Engineer: The target is a type II toxin-antitoxin system HicA family toxin from Eubacteriales: MISSYSDLDRVCKALGLEKKPVKKGHIWKGFANGKYVWIVVHHNNDGRNIPTGTFRQYVRKLGFNNPEEYFNFLKNL

The starting nanobody is: QVQLQESGGGLVQPGGSLRLSCAASGSISSYNTTGWYRQPPGKQREWVATILRSGSTVYADSVKGRFAISRDNAKNTVYLQMNDLKPEDTAVYYCNANKPSEGSWGQGTQVTVSS

The two are predicted to dock like this:
């Protein structure tokens, strides 16, 4: 299962997180899924795949138990 | 900060149904996500279902097709209809509501599925 930065953007928007631009990318921040989220993304909304280790960190930070829950959330948007 | 209070838990036999309610002390229409989590005995709390501000719903695989989350903005209440309950659904169920500046949890309600 592979996620793109575009997919992540869709998930973060659906969760209602705030997007804050920084020099080389952006930050997603705010409360979601029962926890405070602070995610730095060095890419813009493109179709490139997120590296596996980075992706697993995003999943955990977003409050999903595992990548499967993330993909279930994504596919139902 | 909104206060959340769950109700509707109890003891039920396998195959039975329960409806959980989560009453909010203020407007829930401004929250980006409202959802249900559960903590089974001896396990970590896990995500169950979310309803988005748009009304879209998402479910964990273990409950999809059996549980339905819904929201009544006029009553500031979110519901979890649980059907075809199984022993593995036994847990304390928590309600949660989030917006960027604020995240709130309820106190939990016990659901026990046992014959």
């Amino acid at each position: 299962m592979i996620s793109s930065y575009s997919d992540l953007d869709r998930v973060c928007k659906a969760l209602g997180l705030e997007k804050k631009p920084v020099k080389k990318g952006h930050i997603w921040k705010g409360f979601a899924n029962g926890k405070y989220v602070w995610i730095v993304v060095h890419h813009n909304n493109d179709g490139r795949n997120i590296p596996t280790g980075t992706f697993r960190q995003y999943v955990r930070k977003l409050g999903f138990n595992n990548p499967e829950e993330y993909f279930n959330f994504l596919k139902n948007l | 900060q909104v206060q959340l209070q769950e109700s509707g838990g109890g003891l039920v036999q396998p195959g039975g149904s329960l409806r959980l309610s989560c009453a909010a002390s203020g407007s829930i229409s401004s929250y980006n996500t409202t959802g249900w989590y559960r903590q089974p005995p001896g396990k970590q709390r896990e995500w169950v279902a979310t309803i988005l501000r748009s009304g879209s719903t998402v479910y964990a695989d273990s409950v999809k097709g059996r549980f339905a989350i819904s929201r009544d903005n006029a009553k500031n209440t979110v519901y979890l209809q649980m059907n075809d309950l199984k022993p593995e659904d036994t847990a304390v169920y928590y309600c949660n509501a989030n917006k960027p500046s604020e995240g709130s949890w309820g106190q939990g309600t016990q659901v026990t599925v046992s014959s």

Where do they meet?

Analyst: The site spans the target's helical residues L15, E69, F73 and N76, strand residues E18, F31 and A32, and loop residues G16, N33 and G34. Numbering is sequential along each chain, without an antibody scheme. Every structure and every verdict on binding here is computed rather than measured.

Engineer: Binder T33 in CDR1 rests on target L15, while K99 in CDR3 grazes target F31. Which way does affinity move with T33A plus K99R?

Analyst: Downward, in the prediction. Both contacts persist, but binder P100 loses its backbone hydrogen bond to F31. Neither edit can be blamed individually.

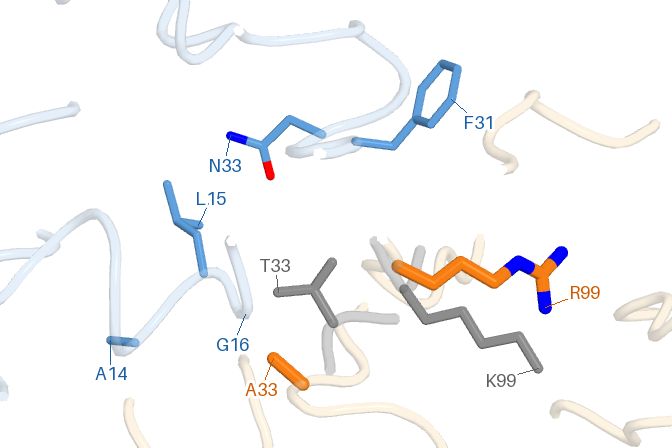
T33A and K99R near target L15 and F31, with old side chains gray, new ones orange and target residues blue. The close-ups each come from a single predicted structure, whose polar contacts are dashed; the text goes by what most predictions agree on, which may be fewer bonds.

Engineer: Is K99L alone, at that light F31 contact, expected to enhance or reduce affinity?

Analyst: To reduce it sharply. Binder L52 gains target A14 and binder D61 hydrogen-bonds to target N76, but the P100 backbone bond goes again. Position 99 may influence the loop's shape.

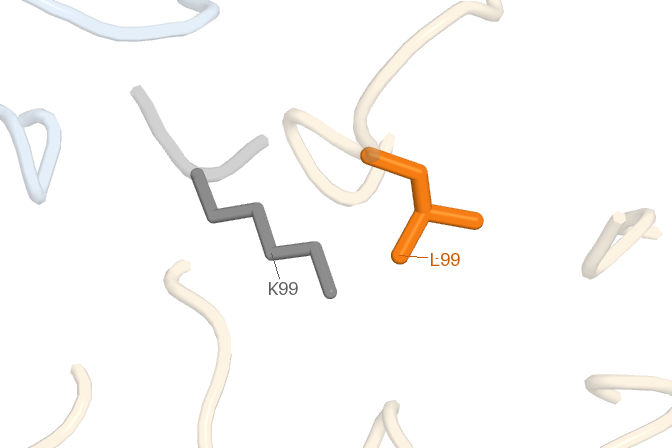
K99L, with the old binder laid onto the new pose and no target residue close enough to draw.

Engineer: R53 in CDR2 has no stable contact, and N98 in CDR3 lies against target F31 and A32. Which binds tighter, an R53N, N98D mutant or the best design so far?

Analyst: The best design so far, by a wide predicted margin. The mutant cannot be placed reliably, so its contacts are unknown. Burying aspartate's charge could be costly, but the edits aren't separated.

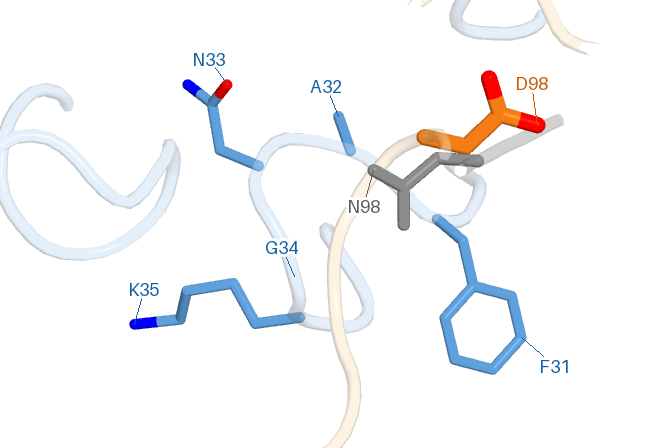
N98D beside target F31 to K35, with the mutant laid onto the earlier design's pose.

Engineer: L52 in CDR2 touches target F73. Does L52I, with N98Y at the F31 and A32 contact, hold on more tightly?

Analyst: Seemingly not; the modelled grip loosens greatly, and the pose is uncertain. Tyrosine may be too large, though isoleucine's branching could also matter.

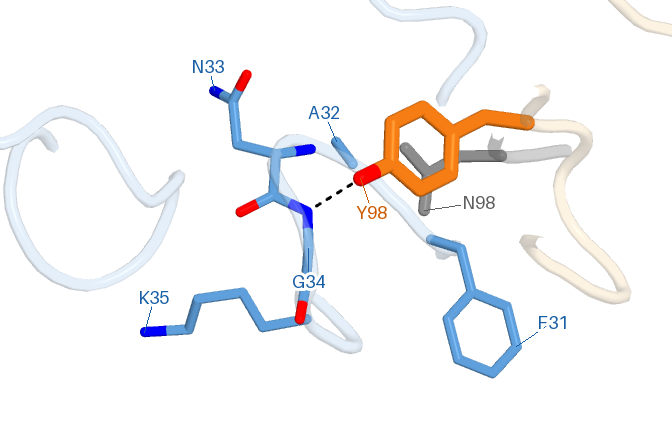
N98Y beside target F31 to K35.

Engineer: V58 in CDR2 sits against target F73 and N76. Is V58W neutral?

Analyst: No, it is predicted to be very detrimental, with no trustworthy pose. Tryptophan probably overfills a space that valine fits.

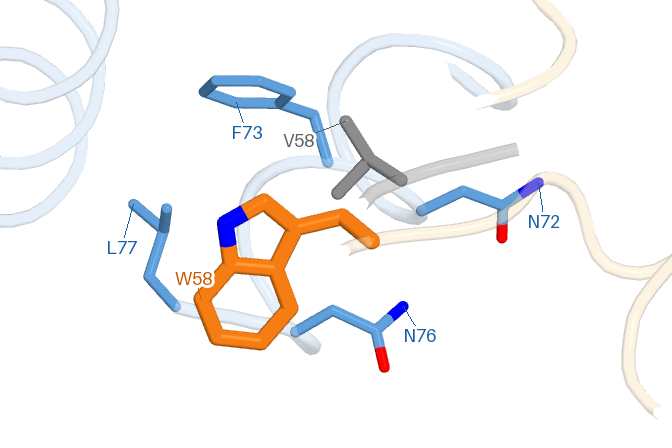
V58W with target N72, F73, N76 and L77.

Engineer: Would K99V, replacing the lysine that skims F31, be worth keeping?

Analyst: No, predicted binding declines. Valine still skims F31, but as in the other position 99 mutants, the P100 backbone bond disappears. Lysine may support that loop geometry better.

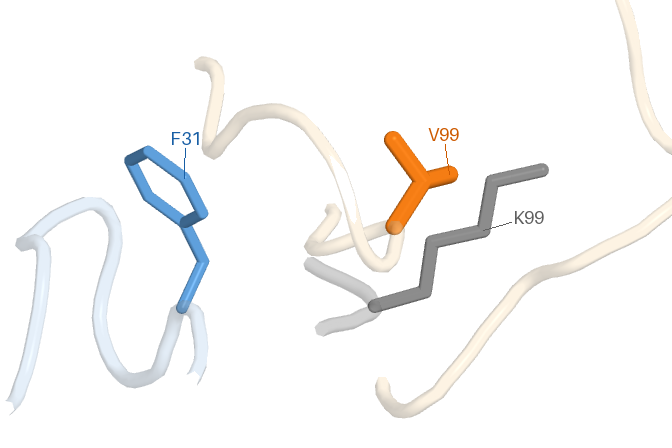
K99V with target F31.

Engineer: G103 in CDR3 only brushes target F31. Where does G103D take affinity?

Analyst: Steeply downward, as computed. Aspartate packs against target F31 and G34, while binder N98 loses target A32. A carboxylate beside an aromatic ring may give up water without compensation.

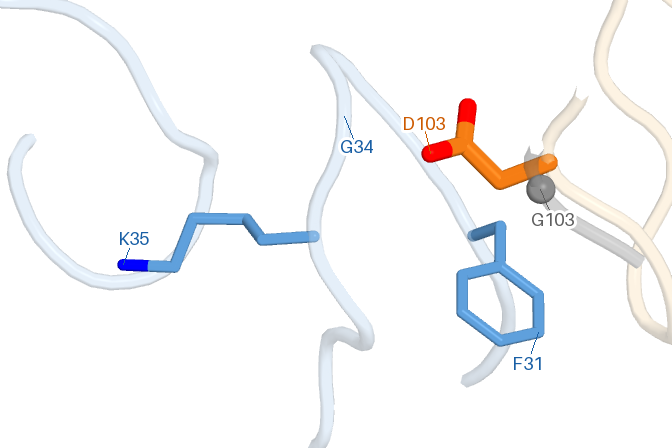
G103D with target F31, G34 and K35.

Engineer: In CDR3, P100 contacts target E18 and bonds to the F31 backbone, while E102 grazes F31. Should P100I with E102D enhance or reduce affinity?

Analyst: It is expected to enhance it, making this the best design so far. Both residues keep those contacts. Binder K99 adds a backbone bond to F31 and D61 bonds to target N76, although binder Y37 and V58 lose some packing. Removing proline may let the loop settle, but neither edit is isolated.

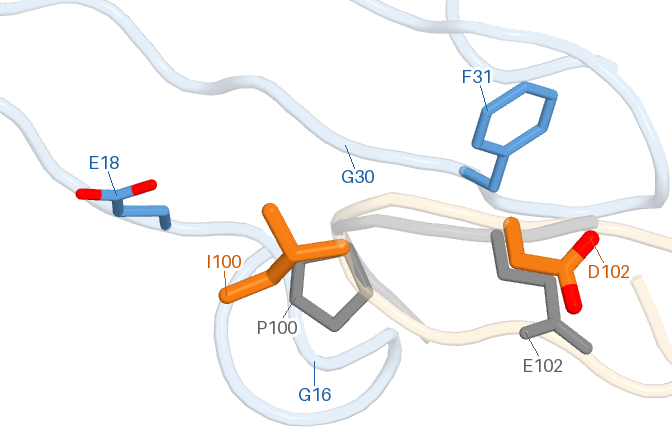
P100I and E102D with target G16, E18, G30 and F31.

Engineer: On that background, G103 still brushes F31. Which binds tighter, G103A or the best design so far?

Analyst: The G103A mutant, by prediction, so it carries forward. Alanine packs against target F31 and G34. Binder Y37 and V58 recover their packing on target N33 and F73, though I100 loses its backbone bond. A methyl group plausibly fills the gap without aspartate's charge.

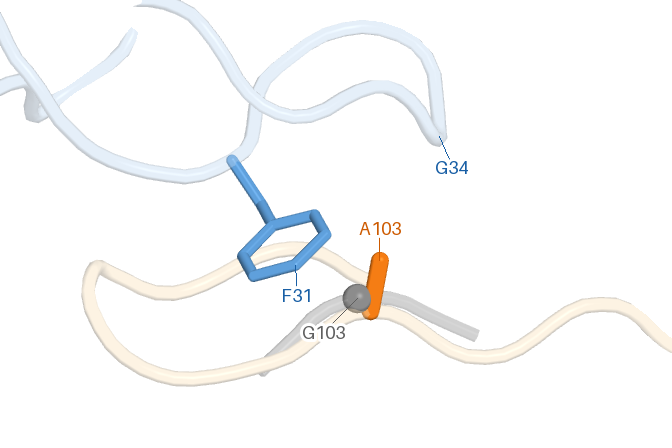
G103A with target F31 and G34.

Engineer: T50 in CDR2 hardly reaches target F73. Does T50L hold on more tightly?

Analyst: Seemingly yes, in the model, and it is kept too. Leucine now lies against F73, while binder W47 gains target F64 and I100 gains target G30. A longer, nonpolar side chain likely covers the ring better.

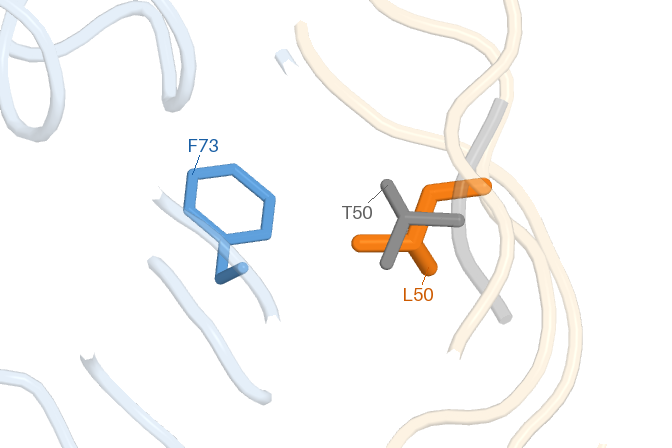
T50L with target F73.

Engineer: Binder T33 touches target L15, and A103 touches F31 and G34. Is T33I with A103V neutral?

Analyst: No, it is computed to be strongly detrimental. Those contacts remain, but binder K99 loses its backbone bond and I100 loses target L17 and G30. Extra bulk at either position may displace CDR3.

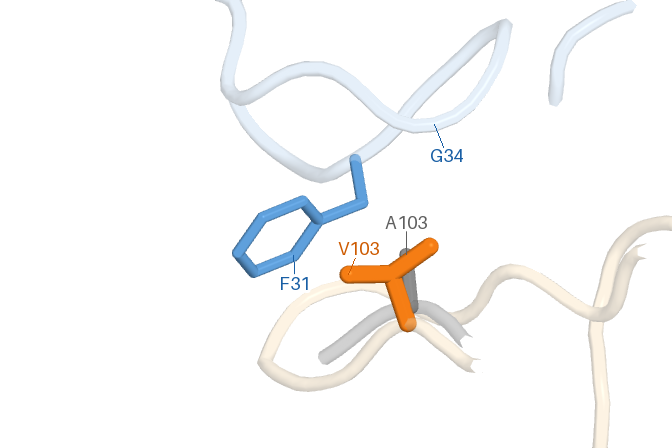
A103V with target F31 and G34.

Engineer: Would T33I at the L15 contact be worth adopting with S101V, where CDR3's serine grazes F31?

Analyst: No, predicted binding falls heavily. The contacts look unchanged and don't explain it. T33I is suspect because both mutants carrying it fare badly, but it never appears alone.

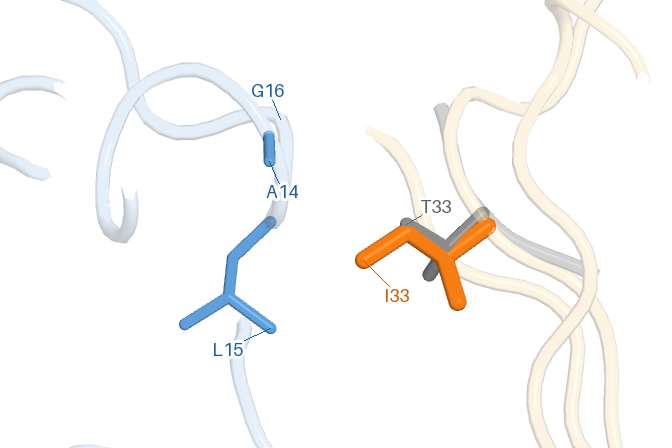
T33I with target A14, L15 and G16.

Engineer: Binder N98 now lies against F31 and A32 and hydrogen-bonds to the target's G34 backbone. Which way does N98L move affinity?

Analyst: Far downward in the prediction, with no dependable pose. Leucine is similar in size, but its side chain cannot form that bond, which may be why.

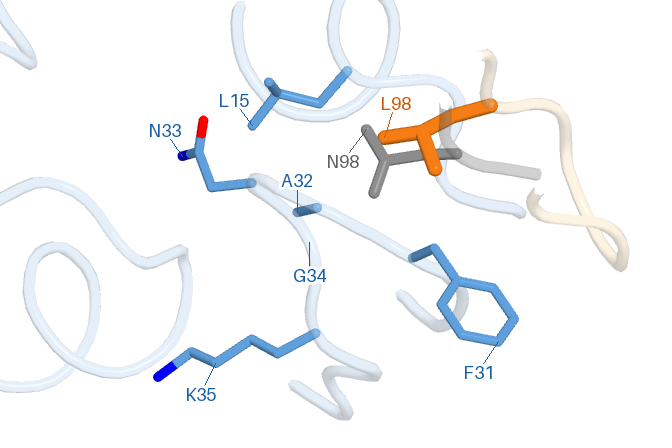
N98L with target L15 and F31 to K35.

Engineer: Is N98G, removing that same side chain, expected to be enhancing or reducing?

Analyst: Strongly reducing, as modelled. Glycine makes no lasting contact, binder I100 loses target L17 and G30, and A103 loses G34. Asparagine appears to anchor the loop through both fit and hydrogen bonding.

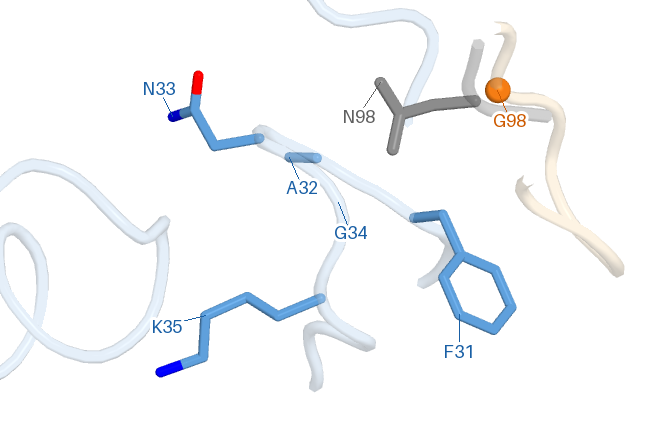
N98G with target F31 to K35.

Engineer: Binder D102 only skims F31. Which binds tighter, D102N or the best design so far?

Analyst: Neither; they look equivalent in the prediction, so D102 stays. Asparagine skims F31 too, suggesting the charge matters little here.

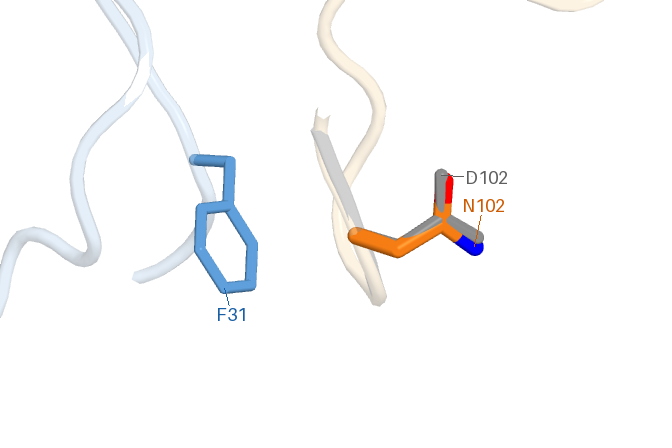
D102N with target F31.

Engineer: Binder R53 now grazes target G16. Does R53Q hold on more tightly?

Analyst: Seemingly not; the computed grip stays similar, and R53 is retained. Glutamine brushes target K13, A14 and G16, and binder L52 regains F73. Position 53 seems peripheral.

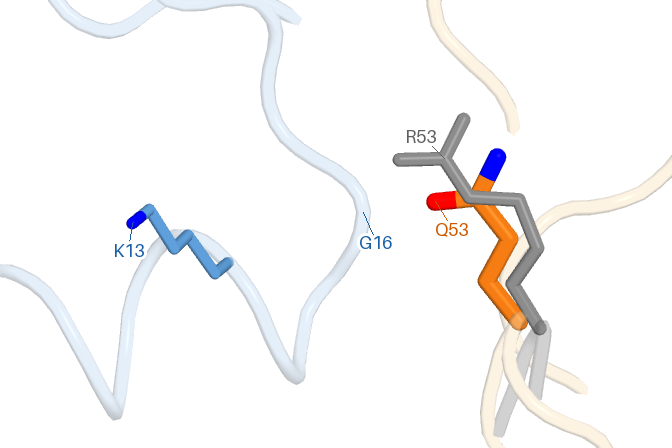
R53Q with target K13 and G16.

Engineer: Binder I100 rests against target L17, E18 and G30. Is I100G neutral?

Analyst: Yes, roughly neutral by prediction, so I100 stays. Glycine makes only light contact with target G30, F31 and Y36. Isoleucine's packing thus seems dispensable, which fits the earlier gain coming from losing proline without proving it.

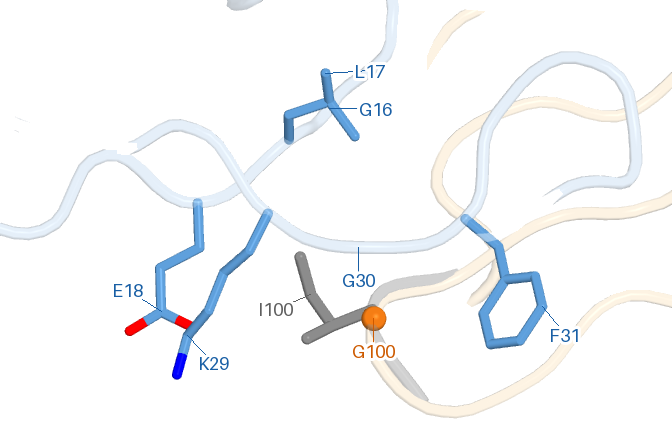
I100G with target G16 to E18 and K29 to F31.

Engineer: Which design is best overall?

Analyst: The one carrying T50L, P100I, E102D and G103A, predicted to bind far better than the start, with a confidently modelled interface: QVQLQESGGGLVQPGGSLRLSCAASGSISSYNTTGWYRQPPGKQREWVALILRSGSTVYADSVKGRFAISRDNAKNTVYLQMNDLKPEDTAVYYCNANKISDASWGQGTQVTVSS

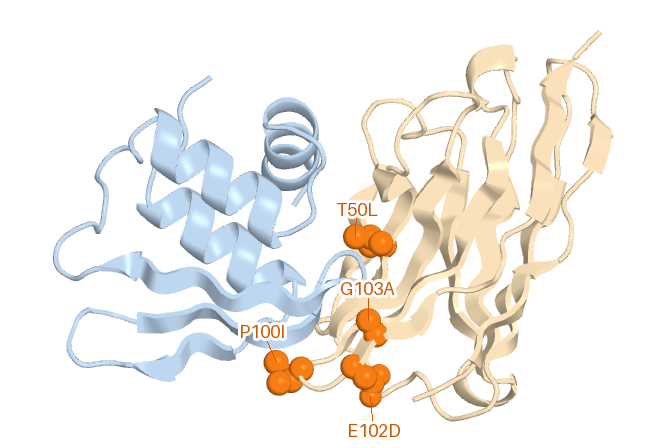
The whole final complex, target pale blue and binder pale orange, with side chains that differ from the start as orange spheres.

Engineer: So what does this target want from a binder?

Analyst: The predictions favor covering two patches. Around target F73, they favor nonpolar packing from binder W47, L50 and V58, with D61 nearby forming a salt bridge to target K75 and a hydrogen bond to N76. Along target F31 to G34, they favor asparagine at binder position 98, lysine at 99 with its backbone bonded to F31, and a small, uncharged alanine at 103. Binder N32 and T33 cover target G16 and L15, and threonine is the safer choice at 33, although its replacements come only in pairs.

Binder positions 53, 100 and 102 show some latitude. The predictions argue against replacing N98 or K99, putting a bulky ring at 58, or placing a negative charge at 103.